# Substitutions in a minibinder against a helix-turn-helix domain protein

The target, a helix-turn-helix domain protein from Betaproteobacteria: MKTVAIELATPGVSPTQTTPVVQALSALAHGARLAVFRTLVVAGTDGLTPGVMAELLDVAPNTLSHHLKTLMHADLVTQTRSGRHLVYRAQFDRMQSVLAYLTHNCCEGKPCELQP

The starting binder, 69 residues long: QNVLSSPANRRHYRRMYDWLMEAEDEHGGPDSPRGRELVRAFARLMKRAMRGEISMEEAARRFREVVDA

The two are predicted to dock like this:
């Protein structure tokens, strides 16, 4: 049985299609990928190299590479090269837009204050 | 809490990170035998600091010793 969700007035996003928000949530809907993303959030703008991430998370390098690729495809993570090093960073602006979407209208159309 | 949100702790972390990158390059890259040792030591100390078992300042101090060894 296919269920068609009745969409609340949520601008620019359809729950039945591959959208930026659904794509990001799908990429994070995996325990290990969520852990990778959270580790990069903690590292902030300095980022982390794959060797360090693999050791911090106790994940095989090959498995980590697949997680990072999935997260990059969803635009949640970026990669830059610095000499011999690949450095990965969480995309803060991307995450901010996902959170903004999820909390839109949560306080009856009034601004909400989100506390960490 | 995010231990790296403190400016002082972020400075200690950045020093450790810079030392790691420099030492790896001096020893043939992150995949060299010494580079892998440095990565393991870095990660171990970071885990302890993130768990609150040692301060970030202490983690940086211990990592400097590893780099200098």
């Amino acid at each position: 049985m296919k269920t068609v969700a009745i969409e609340l007035a949520t601008p620019g996003v359809s729950p039945t299609q591959t959208t930026p928000v659904v794509q990001a949530l799908s990429a994070l809907a995996h325990g290990a990928r969520l852990a990778v993303f959270r580790t990069l959030v903690v590292a902030g703008t300095d980022g982390l190299t794959p060797g360090v991430m693999a050791e911090l998370l106790d994940v095989a390098p090959n498995t980590l590479s697949h997680h990072l690729k999935t997260l990059m495809h969803a635009d949640l993570v970026t990669q830059t090269r610095s000499g011999r090093h690949l450095v990965y960073r969480a995309q803060f602006d991307r995450m901010q837009s996902v959170l903004a979407y999820l909390t839109h209208n949560c306080c009856e159309g009034k601004p909400c204050e989100l506390q960490p | 809490q995010n231990v790296l949100s403190s400016p002082a702790n972020r400075r200690h972390y950045r020093r450790m990170y810079d030392w790691l990158m420099e030492a790896e390059d001096e020893h043939g890259g992150p995949d060299s035998p010494r580079g892998r040792e440095l990565v393991r030591a870095f990660a171990r100390l970071m885990k302890r600091a993130m768990r609150g078992e040692i301060s970030m300042e202490e983690a940086a101090r211990r990592f400097r010793e590893v780099v200098d060894a």

The site on the target runs from Val42 at the end of one helix, through a loop carrying Asp46 to Thr49, into a helix bearing Gly51, Val52, Glu55 and Leu56. Beside it lies a stretch of strand and turn with Arg84, His85 and Val87. The binder's first helix lies along the loop and reaches His85, while its second covers the target's Gly51 to Leu56.

All structures and outcomes here are computed predictions, and none is an experimental measurement. Each mutant is made from the running best and compared with it, beginning with the starting binder.

## Methionine 21 to asparagine

This substitution is predicted to diminish binding. Met21, in the binder's first helix, rests against the target's Thr49 and His85, whereas asparagine only grazes His85. The shorter, polar side chain probably cannot fill the space between them.

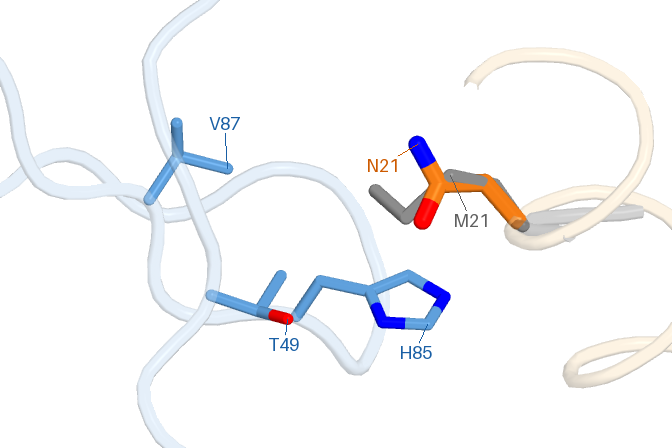
Methionine 21 to asparagine near the target's Thr49, His85 and Val87, with the old side chain gray, the new one orange and target residues blue. Here and below, any dashes link polar atoms that lie close in one sampled model; the description keeps to bonds found in a majority of the models.

## Proline 30 to histidine

The mutant underperforms in silico. Pro30, in the loop between the binder's helices, leans on the target's His85. Histidine finds no lasting partner, and the backbone hydrogen bond from the binder's Gly28 to the target's Arg84 disappears. Proline's rigid ring may both supply contact and shape the loop.

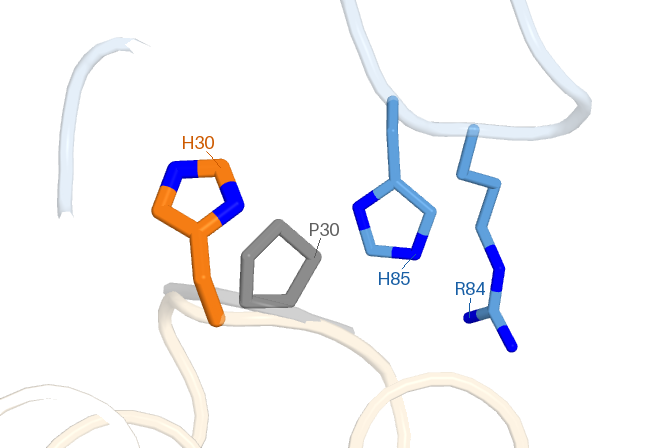
Proline 30 to histidine, with the target's Arg84 and His85.

## Methionine 46 to histidine

Histidine here is predicted to diminish binding. Met46, in the binder's second helix, only brushes the target's Leu56, and histidine makes fuller contact, so the contacts do not explain the loss. A polar ring may simply suit this spot less well.

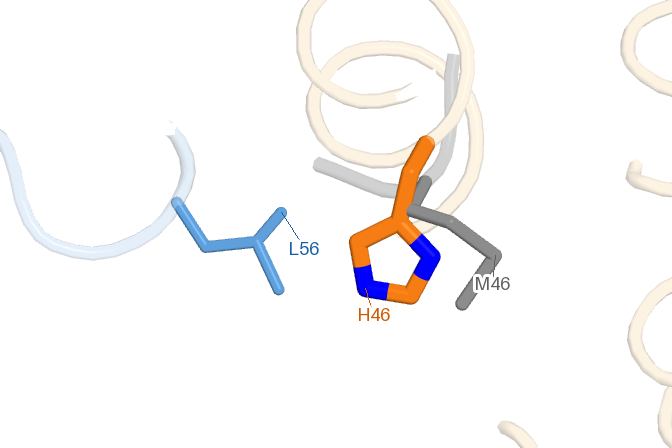
Methionine 46 to histidine beside the target's Leu56.

## Lysine 47 to glycine

The mutant underperforms badly in silico. Lys47, in the binder's second helix, hydrogen-bonds to the backbone of the target's Glu55, lies against Leu56 and forms a salt bridge with Asp58. With glycine, the binder cannot be placed reliably. Removing the side chain forfeits these interactions and may also loosen the helix.

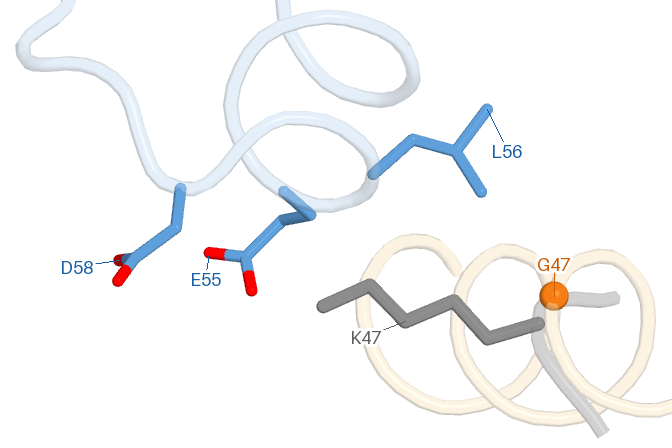
Lysine 47 to glycine, with the target's Glu55, Leu56 and Asp58.

## Tyrosine 17 to alanine

Predicted binding is essentially unchanged. Tyr17, in the binder's first helix, touches the target's Leu48, while alanine makes no consistent contact. The binder also loses the links from its Arg10, Met21 and Gly28 to the target's Val42, Thr49 and Arg84, respectively. Why these losses cost so little is unclear, but tyrosine appears to add little overall.

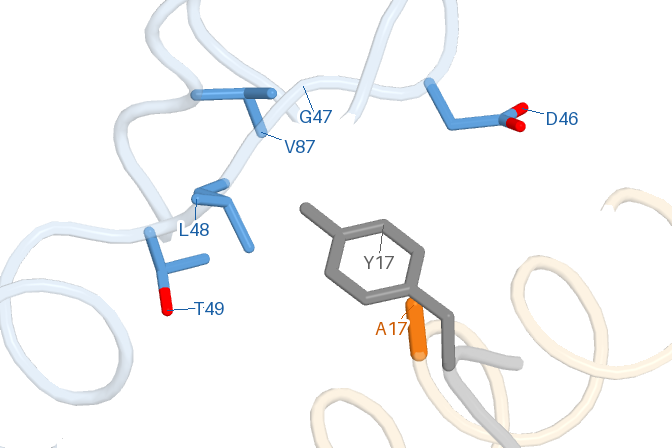
Tyrosine 17 to alanine, with the target's Asp46 to Thr49 and Val87.

## Alanine 43 to arginine

Arginine is predicted to diminish binding sharply. The binder's Ala43, in the second helix, sits against the target's Glu55 and Leu56, and the mutant yields no trustworthy bound arrangement. Pairing arginine with Glu55 might look attractive, but the helices probably approach too closely to admit it.

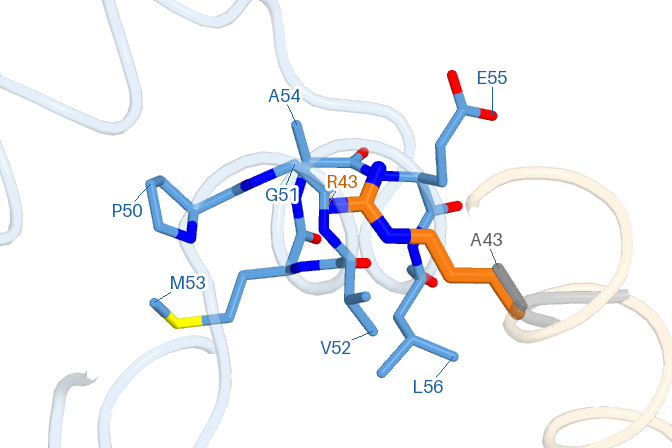
Alanine 43 to arginine, laid onto the earlier design's pose, with the target's Pro50 to Leu56.

## Valine 39 to threonine

This mutant outperforms the starting binder by a wide margin in silico and becomes the running best. Val39, in the binder's second helix, contacts the target's Gly51, Val52 and Glu55; threonine keeps only Gly51 and Val52.

Elsewhere, the binder's Tyr17 gains contact with the target's Asp46, and its Pro30 with Arg84. Its Asp25 now hydrogen-bonds to the Arg84 backbone, while its Gly28 no longer does. The binder's Leu4 and Glu24 lose their packing against the target's Val42 and His85, respectively. Threonine swaps a methyl for a hydroxyl while keeping valine's shape, which may suit a partly polar surface and let the binder settle differently.

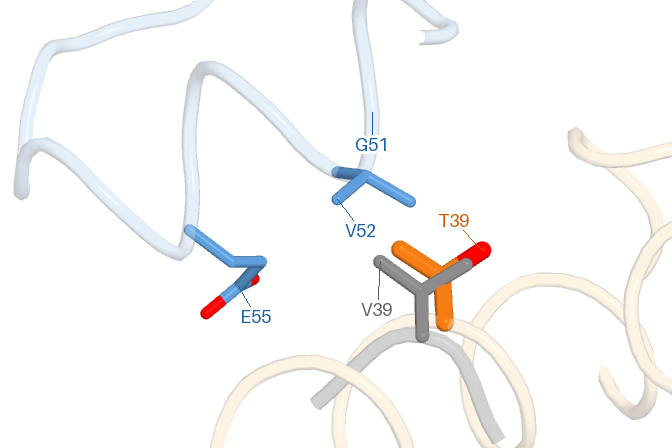
Valine 39 to threonine against the target's Gly51, Val52 and Glu55.

## Leucine 20 to threonine

A large drop in binding is predicted. Leu20, in the binder's first helix, scarcely reaches the target's Val52, and threonine has no stable contact. The binder gains contacts from Leu4 to the target's Val42 and from Tyr13 to the Gly47 backbone. However, its Tyr17 leaves the target's Asp46 and Leu48, and its Met21 leaves Thr49. Leucine probably supports the helix that presents these neighbors.

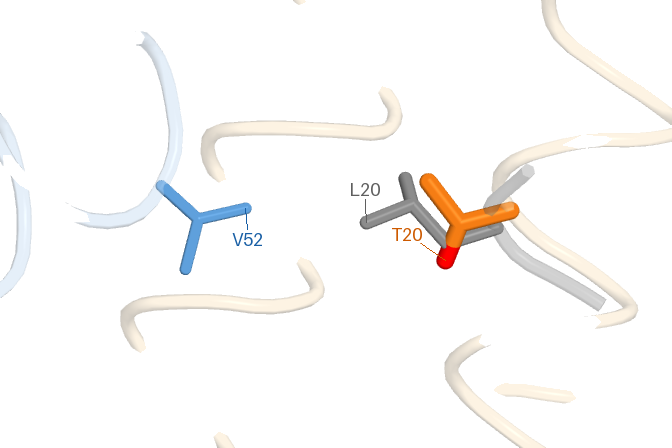
Leucine 20 to threonine near the target's Val52.

## Proline 30 to asparagine

In silico, the mutant greatly underperforms the running best. The binder's Pro30 now lies against both Arg84 and His85 of the target, whereas asparagine merely skims Gly51. Renewed contact between the binder's Leu4 and the target's Val42 does not compensate. As with histidine, losing proline seems to disengage this loop.

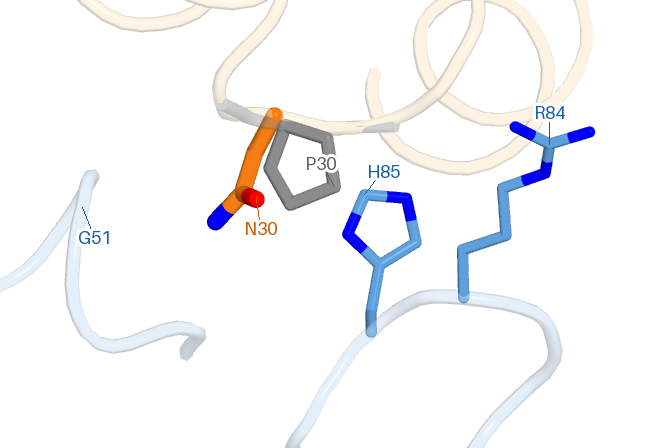
Proline 30 to asparagine, with the target's Gly51, Arg84 and His85.

## Arginine 14 to isoleucine

Predicted binding holds about level, and the running best stays. Arg14, in the binder's first helix, forms a salt bridge with the target's Asp46, which isoleucine hardly touches. The bridge seems dispensable, perhaps because the binder's Arg10 also pairs with that aspartate.

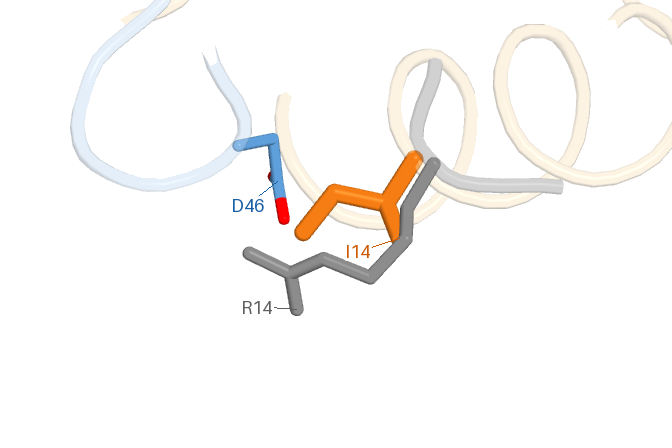
Arginine 14 to isoleucine beside the target's Asp46.

## Arginine 10 to proline

Proline is predicted to diminish binding. Arg10, early in the binder's first helix, hydrogen-bonds to the backbone of the target's Val42 and Ala43 and pairs with Asp46. Proline keeps none of this, although the binder's Leu4 regains the target's Val42. Arginine seems well matched to the carbonyls at that helix end, but proline could also disturb the binder's own helix.

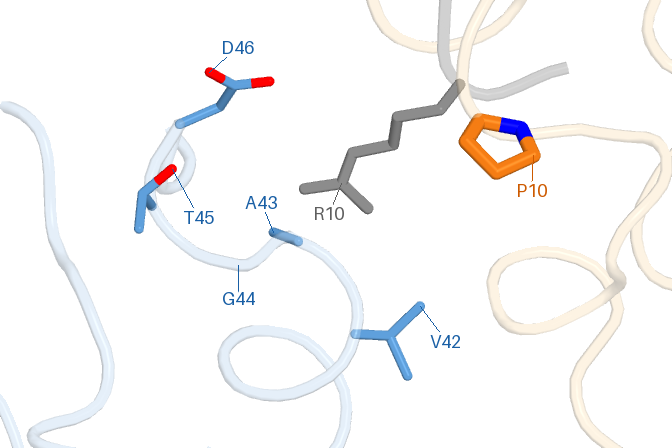
Arginine 10 to proline, with the target's Val42 to Asp46.

## Tyrosine 17 to phenylalanine

Phenylalanine is predicted to boost binding, and this mutant, which keeps Thr39, becomes the running best. The binder's Tyr17 contacts the target's Asp46 and Leu48, while phenylalanine nestles against Gly47, Leu48, Thr49 and Val87. Without the hydroxyl, the ring may seat better on this largely nonpolar patch. That fits the alanine result if tyrosine's hydroxyl offsets the benefit of its ring.

The binder's Asn2 and Leu4 also gain contact with the target's Val42, and its Tyr13 hydrogen-bonds to the Gly47 backbone. Its Lys47 loses the salt bridge to the target's Asp58.

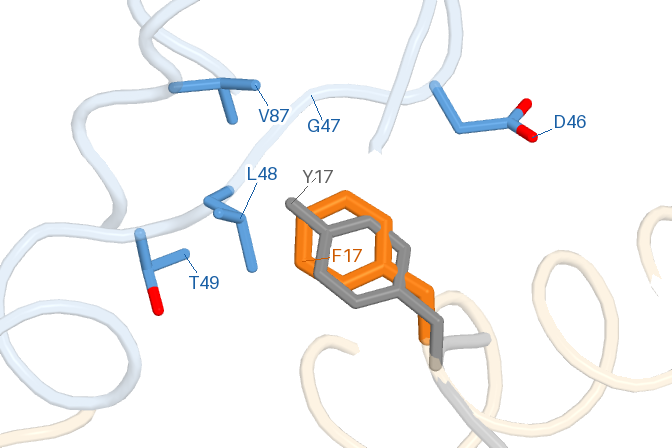
Tyrosine 17 to phenylalanine, with the target's Asp46 to Thr49 and Val87.

## Arginine 14 to methionine

This mutant underperforms in silico. Like the binder's Arg14, methionine lies against the target's Asp46, but it forms no salt bridge, and the binder's Phe17 loses the target's Gly47 and Val87. Since isoleucine dropped the bridge without penalty, albeit alongside Tyr17, the disturbed ring is the likelier cause.

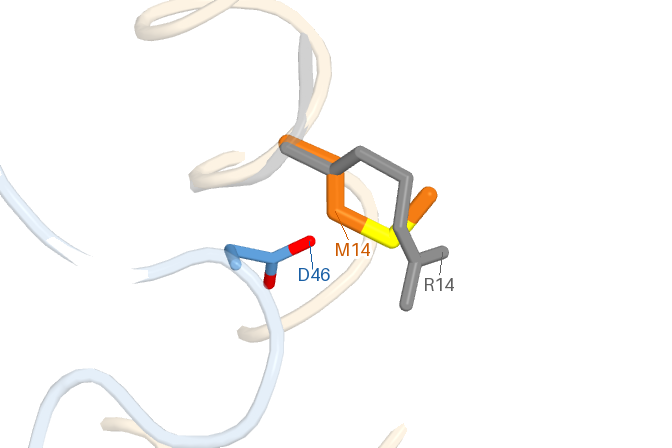
Arginine 14 to methionine beside the target's Asp46.

## Glutamate 24 to aspartate

The shorter acid is predicted to diminish binding. Glu24, in the binder's first helix, hydrogen-bonds to the target's His85, and aspartate keeps that bond while adding close contact. However, the binder's Asp25 stops resting against the target's Arg84. Reaching His85 with a shorter arm may shift this end of the helix.

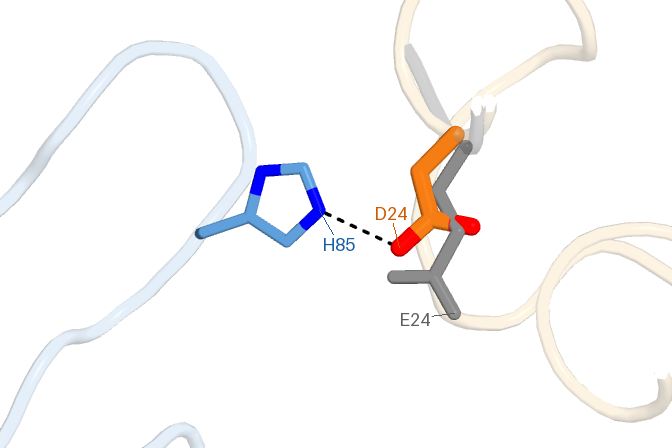
Glutamate 24 to aspartate beside the target's His85.

## Arginine 14 to lysine

The mutant roughly matches the running best in silico and is not carried forward. Lysine at binder position 14 stays against the target's Asp46 but, despite its charge, loses arginine's salt bridge. Again the bridge appears optional, and here the binder's Phe17 keeps its contacts.

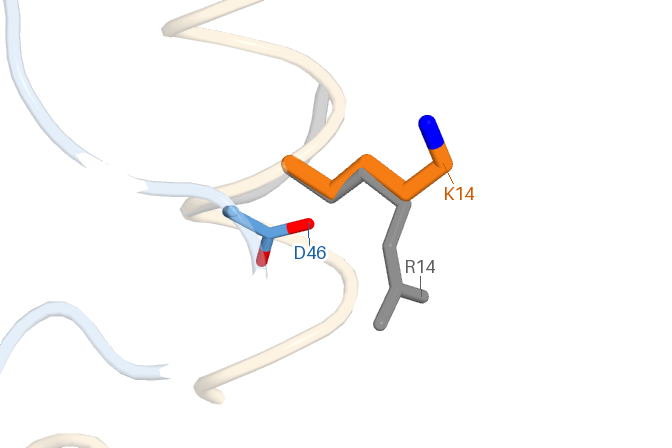
Arginine 14 to lysine beside the target's Asp46.

## Leucine 4 to methionine

Little change in binding is predicted, so leucine stays. Both side chains, in the binder's N-terminal loop, touch the target's Val42, though the binder's Asn2 loses that contact in the mutant. This peripheral spot seems to accept either hydrophobic residue.

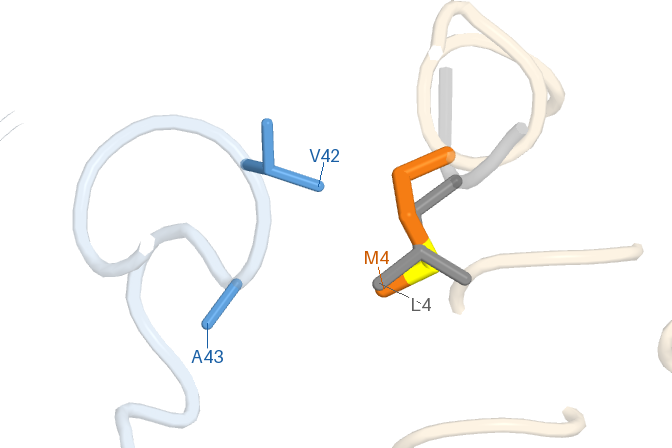
Leucine 4 to methionine, with the target's Val42 and Ala43.

## Lysine 47 to aspartate

Reversing the charge is predicted to diminish binding greatly. The binder's Lys47 hydrogen-bonds to the backbone of the target's Glu55 and lies along Leu56, while aspartate makes only glancing contact with Leu56. The binder's Arg10 also loses its bond to the target's Val42 backbone. Like glycine, aspartate lacks lysine's reach and its hydrogen-bond donor, and it may also be repelled by the target's Glu55 and Asp58.

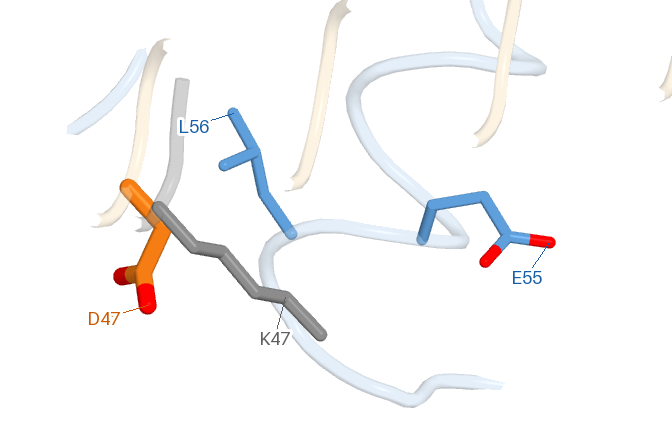
Lysine 47 to aspartate, with the target's Glu55 and Leu56.

## The final design

The best design overall combines valine 39 to threonine with tyrosine 17 to phenylalanine. It far outperforms the starting binder in silico, with a confidently predicted interface.

Its sequence: QNVLSSPANRRHYRRMFDWLMEAEDEHGGPDSPRGRELTRAFARLMKRAMRGEISMEEAARRFREVVDA

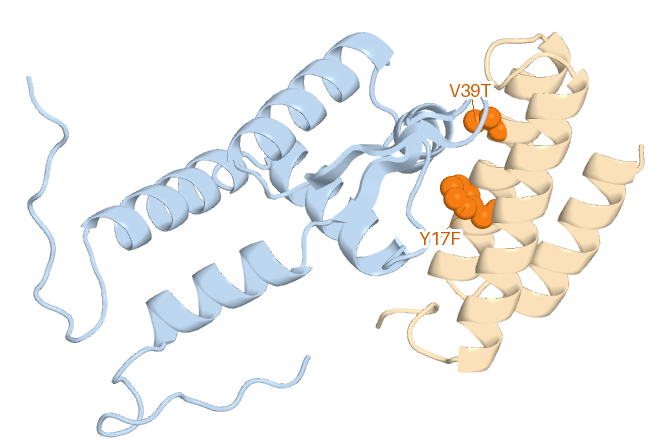
The final complex, with the target pale blue, the binder pale orange and the side chains that differ from the start as orange spheres.

## What this target wants from a binder

Along the binder's first helix, the predictions favor Arg10 against the target's Val42 and Ala43 backbone and Asp46, and a hydroxyl-free aromatic ring at position 17 over the target's Gly47 to Thr49 and Val87. They favor the long, nonpolar Met21 between the target's Thr49 and His85, with the binder's Leu20 as likely support. Facing the target's Arg84 and His85, they prefer the binder's rigid Pro30 and the longer acid at position 24.

Along the binder's second helix, they favor the small, polar Thr39 over the target's Gly51 and Val52, the compact Ala43 against Glu55 and Leu56, and the long, positive Lys47 reaching the Glu55 backbone.

Binder position 4 tolerates methionine, and position 14 tolerates some replacements, though methionine there fares worse. The predictions argue against proline at 10, short polar residues at 20 or 21, replacing Pro30, a large charged side chain at 43, histidine at 46, and glycine or aspartate at 47.